# Mutations in an antibody Fv designed against a NifU C-terminal domain protein

## Sequences and binding site

Target sequence: MLPHVKMIYMEKPSAEQATEEKIREIIDSLQCVLTKHDSCAEFIEFKDNTAVIFCGGPCKNCDNRCIEEAIKGRFPDLEVIIS

Starting Fv: VH: QVQLVQSGAEVKKPGASVKVSCKASGYTSTKSLSHWVRQAPGQGLEWVGWIVFKVPTVFYAQKFRGRVTMTRDTSISTAYMELSRLRSDDTAVYYCAREDASLKYGALAYWGRGTLVTVSS VL: QAVLTQPPSVSGAPGQRVTISCTGSSSNDGFRNFVHWYQQLPGTAPKLLIYGDDDRPSGVPDRFSGSKSGTSASLAITGLQAEDEADYYCQSRDRKRFEYVFGGGTQLTVL

The target was a NIF system FeS cluster assembly NifU C-terminal domain-containing protein from Nitrospirota, possibly a single domain of it. Binder residues are marked HC (heavy chain) or LC (light chain) and numbered sequentially along each chain. All structures and outcomes were computed rather than measured, and real binding may differ.

In the starting model, the HC lay against target strands bearing Glu45, Thr50, Val52, Glu79, Ile81 and Ser83. The LC covered target Cys40, Glu42 and Phe54, together with the loops at Asp38–Ser39 and Gly57–Lys60. Each step introduced one mutation into the best design so far, termed the incumbent.

## CDR-L3 and CDR-H1 at the target strands

Step 1 introduced LC p.Phe98Pro in CDR-L3, where the phenylalanine had rested against target Glu42 and Phe54. In this binder, the mutation had no appreciable effect on predicted binding and was not kept. Proline still met target Phe54 but not Glu42, and LC Arg93 and Arg95 lost packing contacts. The aromatic ring therefore appeared dispensable.

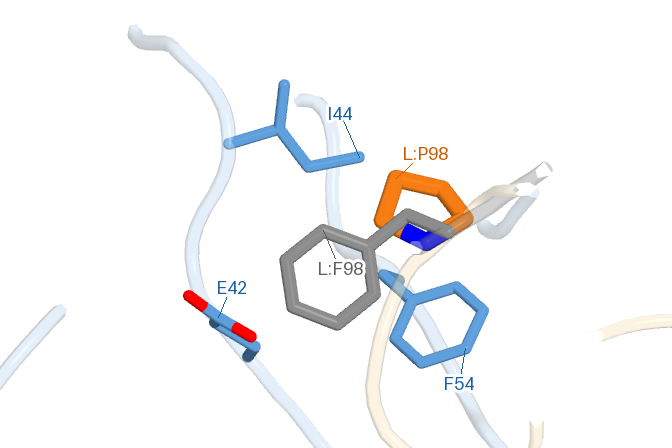
LC p.Phe98Pro, with the old side chain in gray, the new one in orange, and target Glu42, Ile44 and Phe54 in blue. Here and below, any dashes link polar atoms that lie close in one sampled model; the text goes by what most predictions agree on, which may be fewer bonds.

Step 2 tested HC p.Lys31Val in CDR-H1, replacing a lysine that lay along target Glu79 and Ile81. Weaker binding was computed, and the incumbent stood. The valine could not be placed reliably, so its contacts were unknown. A short, branched residue plausibly could not replace a long side chain that offered both a nonpolar stem and a positive charge near the glutamate.

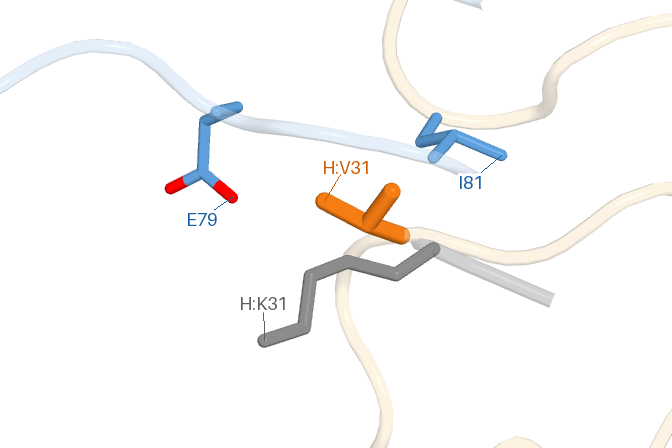
HC p.Lys31Val beside target Glu79 and Ile81.

Step 3 made LC p.Asp94Trp in CDR-L3, at an aspartate that only grazed target Phe54. The variant roughly tied with the incumbent on predicted affinity and was set aside. Tryptophan made equally marginal contact, suggesting that its bulk went unused. Elsewhere, HC Tyr105 gained contacts while HC Thr57, LC Arg32 and LC Arg95 lost some, and these shifts may have cancelled.

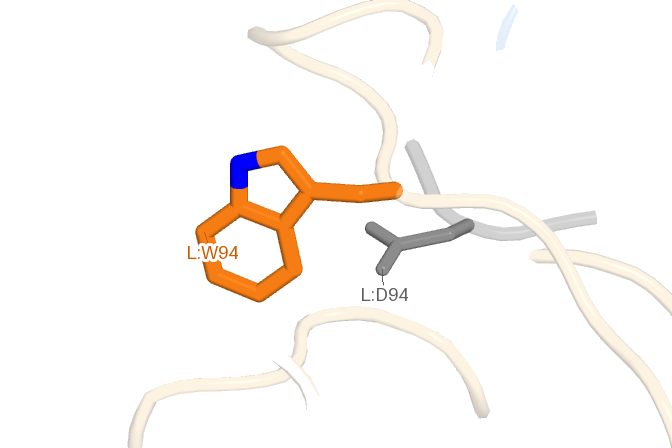
LC p.Asp94Trp, with no target residue near enough to be drawn.

## CDR-H3

Step 4 introduced HC p.Gly106Asn at a glycine with no persistent target contact. In this background, the mutation was predicted to improve binding, and the variant became the incumbent. The asparagine formed a hydrogen bond to the backbone of target Ile82. Its amide probably helped by reaching a main-chain polar group that glycine, lacking a side chain, had left unengaged.

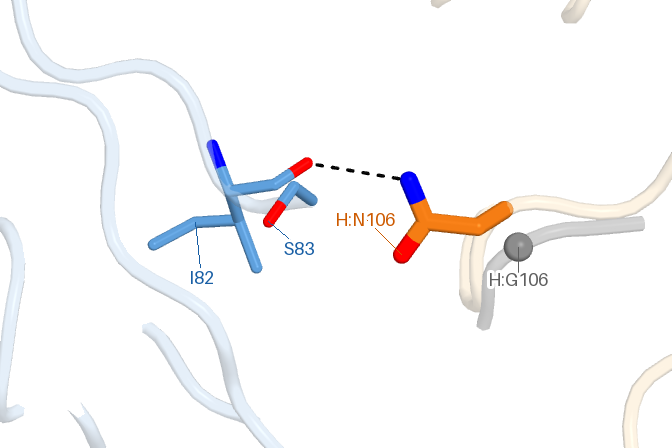
HC p.Gly106Asn beside target Ile82 and Ser83.

Step 5 tested HC p.Lys104Gly. In the incumbent, this lysine formed a salt bridge with target Asp63 but also lay near the positive charge of target Arg65. Computed binding was essentially unaltered, and lysine was retained. Glycine made no lasting contact; removing an attraction and a repulsion together may have left little net change.

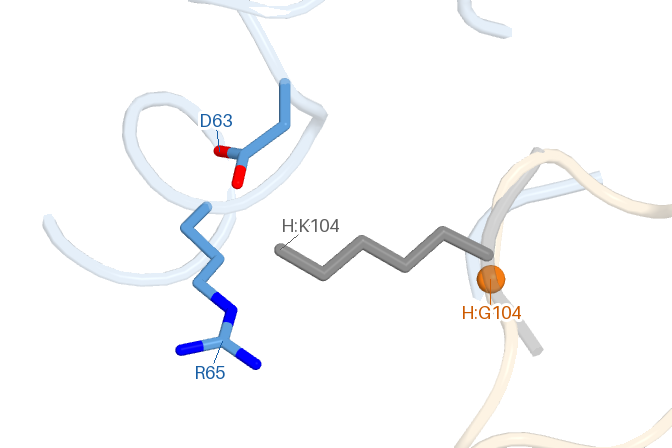
HC p.Lys104Gly with target Asp63 and Arg65.

## The LC loops around target Phe54 and Gly57

Step 6 made LC p.Phe98Tyr, adding a hydroxyl to the ring that touched target Glu42 and Phe54. Against the incumbent, the variant was about level on predicted affinity and was not adopted. Tyrosine preserved both contacts, while HC Lys31 and Lys54 lost interactions with target Glu79. The hydroxyl apparently found no useful partner.

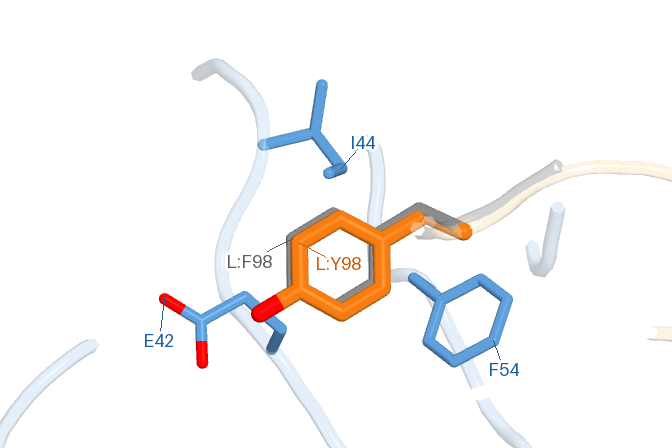
LC p.Phe98Tyr with target Glu42, Ile44 and Phe54.

Step 7 introduced LC p.Asn33Asp in CDR-L1, where the asparagine was hydrogen-bonded to the backbone of target Gly57. The mutation improved modelled binding and was carried forward with HC Asn106. Aspartate also bonded to that backbone, and LC Arg32 ceased to pack against target Asp38. These contacts did not explain the gain, although the added negative charge may have suited a target loop bearing Lys60.

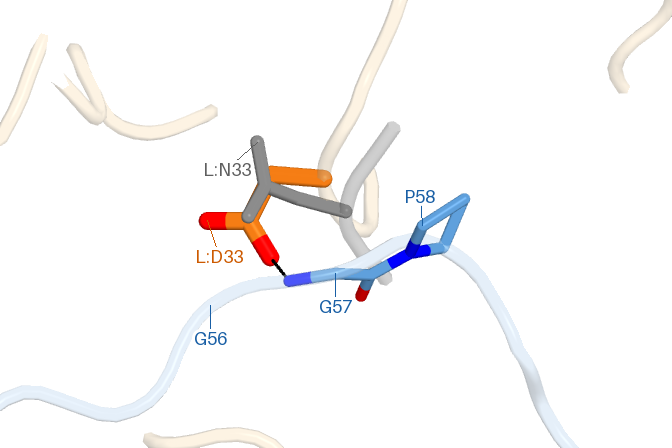
LC p.Asn33Asp beside target Gly56, Gly57 and Pro58.

Step 8 tested LC p.Arg95Ser in CDR-L3. The arginine formed a salt bridge with target Asp38, hydrogen-bonded to its backbone and lay against target Ser39 and Cys40. Much weaker binding was computed, and the mutation was rejected. Serine only brushed target Cys40 and Phe54, and a new contact between HC Asn106 and target Ser83 did not compensate. Serine presumably lacked both the reach and the charge to hold this acidic loop.

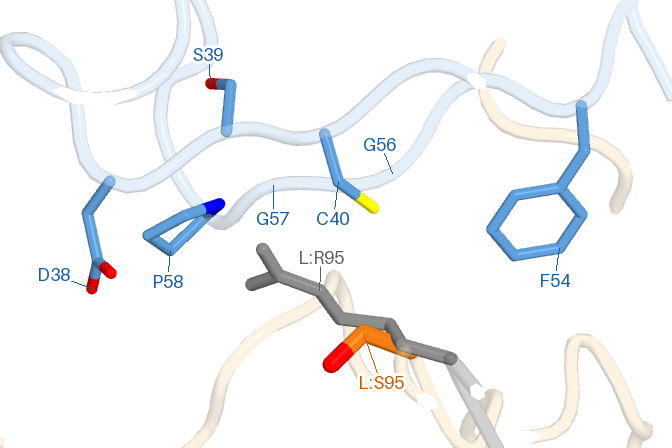
LC p.Arg95Ser amid target residues including Asp38, Ser39, Cys40 and Phe54.

## Outlying positions and the CDR-L3 patch

Step 9 made HC p.Ser34Val at a CDR-H1 serine with no stable target contact. The variant approximately matched the incumbent on predicted affinity and was dropped. Valine did not engage the target either, which probably accounted for the result.

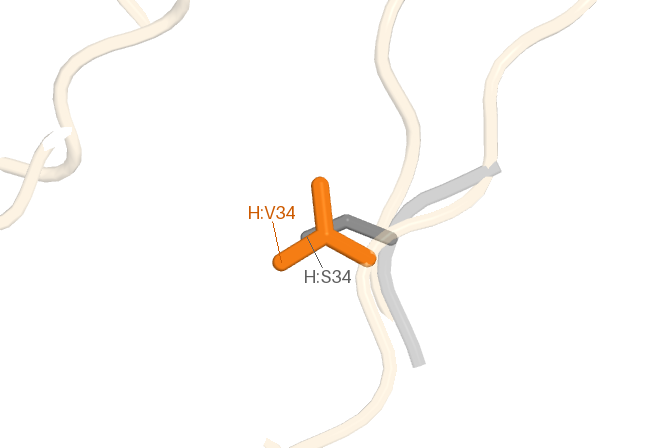
HC p.Ser34Val, with no target residue within drawing range.

Step 10 introduced LC p.Phe98Met, exchanging the ring against target Glu42 and Phe54 for a flexible thioether. In this binder, the mutation was predicted to strengthen binding, and it joined the incumbent. Methionine touched the same residues, so contacts alone did not explain the difference. Given the ties with proline and tyrosine, a pliable nonpolar chain may have fitted this surface better than any of the rings.

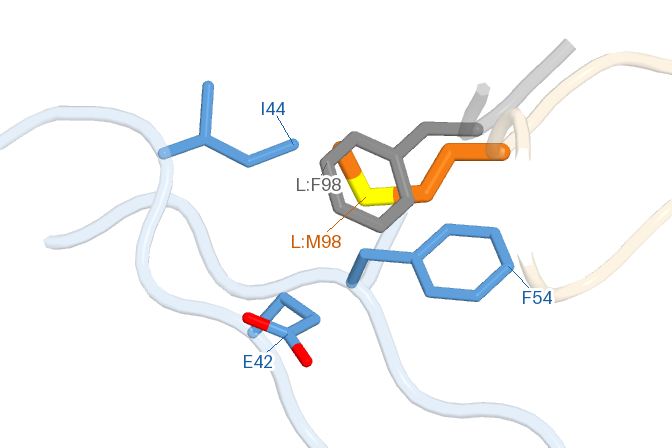
LC p.Phe98Met with target Glu42, Ile44 and Phe54.

Step 11 tested LC p.Arg93Leu in CDR-L3. The arginine leaned on target Phe54 and hydrogen-bonded to the backbones of target Cys55 and Ser83. Computed binding was about the same, and arginine stayed. Leucine kept the packing without those bonds, and LC Phe34, Gly52 and Asp54 lost contacts with target Cys59 or Lys60. New contacts from HC Trp50 to target Val52 and from HC Tyr105 to target Asn61 may have offset the losses.

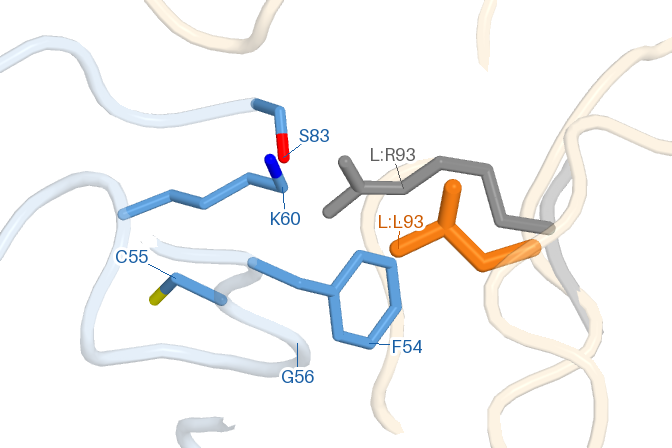
LC p.Arg93Leu with target Phe54, Cys55, Gly56, Lys60 and Ser83.

Step 12 made LC p.Tyr51Phe at a framework tyrosine that did not consistently touch the target. The variant was roughly even with the incumbent on predicted affinity and was not retained. Phenylalanine likewise formed no stable contact, suggesting that the hydroxyl mattered little to the interface.

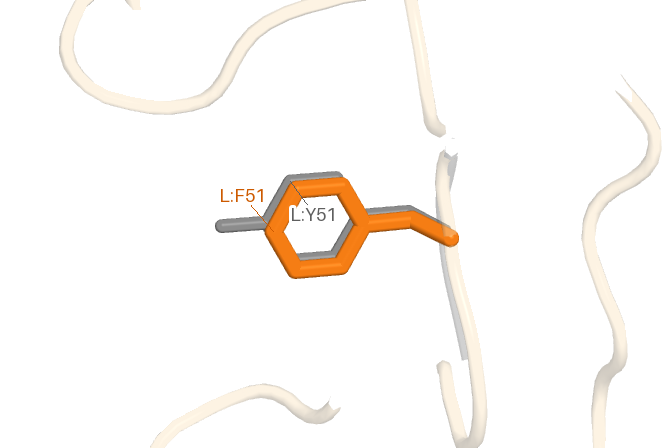
LC p.Tyr51Phe, with no target residue close enough to show.

## CDR-H2, CDR-L1 and CDR-H1

Step 13 introduced HC p.Val55Ile in CDR-H2, where valine sat against target Lys47 and Thr50. The mutation had little effect on predicted binding, leaving the incumbent in place. Isoleucine touched target Asp48 and Thr50, and HC Val52 gained contact with target Val52. The extra carbon seemed to shift the packing without improving it.

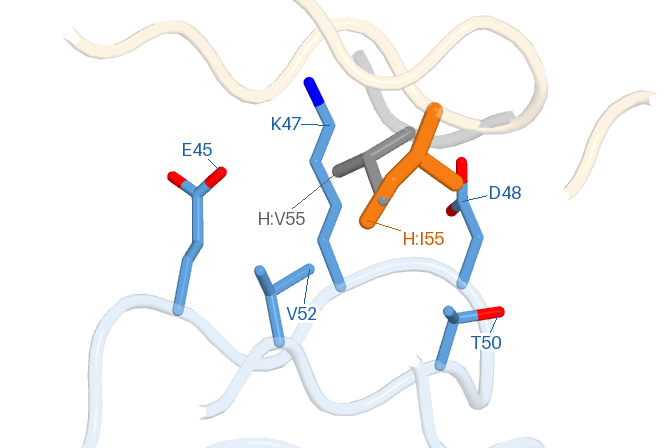
HC p.Val55Ile with target Glu45, Lys47, Asp48, Thr50 and Val52.

Step 14 tested LC p.Arg32Tyr in CDR-L1, at an arginine salt-bridged to target Asp38. The computation gave weaker binding, and the mutation was discarded. Tyrosine found no steady partner, and LC Arg95 lost its packing against target Ser39 and Gly56. The likely cost was the missing charge pair, perhaps compounded by a looser hold on the surrounding loop.

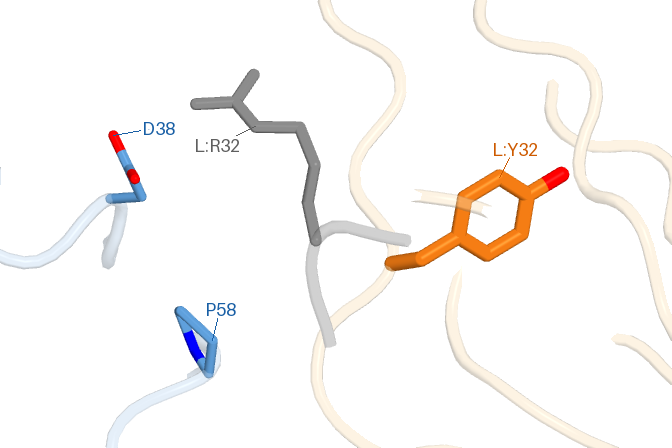
LC p.Arg32Tyr beside target Asp38 and Pro58.

Step 15 made HC p.Leu33Arg in CDR-H1, where leucine contacted target Ser83. The variant lost to the incumbent on predicted affinity and was not kept. Arginine still touched target Ser83, and HC Lys54 gained contact with target Ile81. However, HC Trp50 lost contact with target Ser83, and HC Asn106 lost its bond to the target Ile82 backbone. The longer, charged side chain probably disturbed these neighbours.

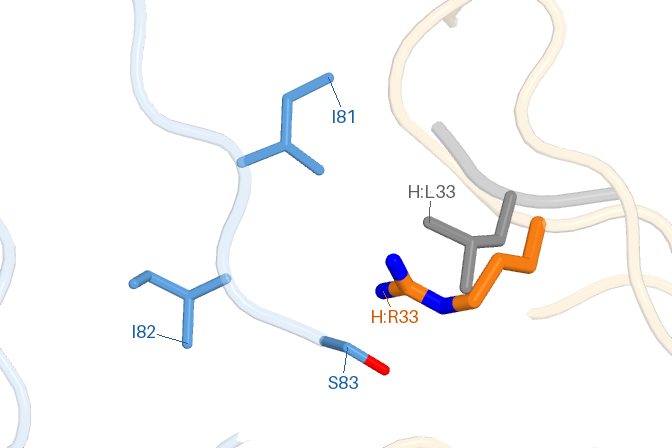
HC p.Leu33Arg with target Ile81, Ile82 and Ser83.

## The resulting interface

Best design overall: VH: QVQLVQSGAEVKKPGASVKVSCKASGYTSTKSLSHWVRQAPGQGLEWVGWIVFKVPTVFYAQKFRGRVTMTRDTSISTAYMELSRLRSDDTAVYYCAREDASLKYNALAYWGRGTLVTVSS VL: QAVLTQPPSVSGAPGQRVTISCTGSSSNDGFRDFVHWYQQLPGTAPKLLIYGDDDRPSGVPDRFSGSKSGTSASLAITGLQAEDEADYYCQSRDRKRMEYVFGGGTQLTVL

This Fv combined HC p.Gly106Asn, LC p.Asn33Asp and LC p.Phe98Met. Its predicted binding was far better than that of the starting design, and its interface was modelled with confidence.

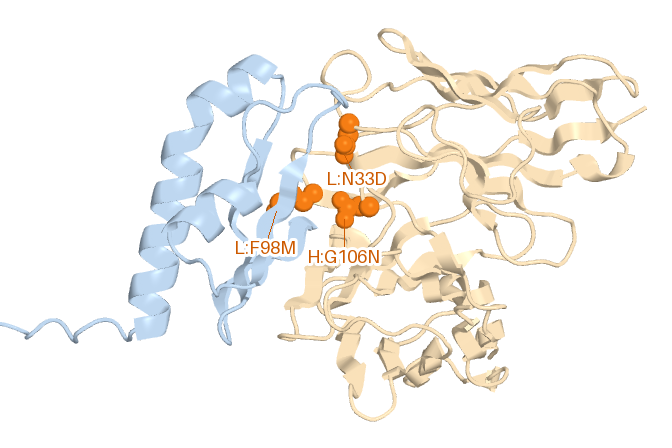
The whole final complex, with the target in pale blue, the binder in pale orange and the side chains that differ from the start as orange spheres.

The predictions favored long, positively charged side chains at target Asp38, supplied by LC Arg32 and especially LC Arg95. At the target Gly57–Lys60 loop, they preferred aspartate to asparagine at LC position 33. LC Asp54 and Asp55 paired with target Lys60, and LC Phe34 covered that loop, although these three were never varied. Against target Glu42 and Phe54, flexible, nonpolar methionine was the best residue tried at LC position 98.

Along the target's C-terminal strand, the predictions favored a long basic residue at HC position 31, leucine over arginine at HC position 33, and an amide at HC position 106 able to bond to the backbone. They argued against shortening HC Lys31, replacing either arginine at target Asp38 with a neutral residue, or placing a long, charged side chain at HC position 33. The substitutions tried at HC positions 34, 55 and 104 and LC positions 51, 93 and 94 were tolerated but brought no predicted benefit.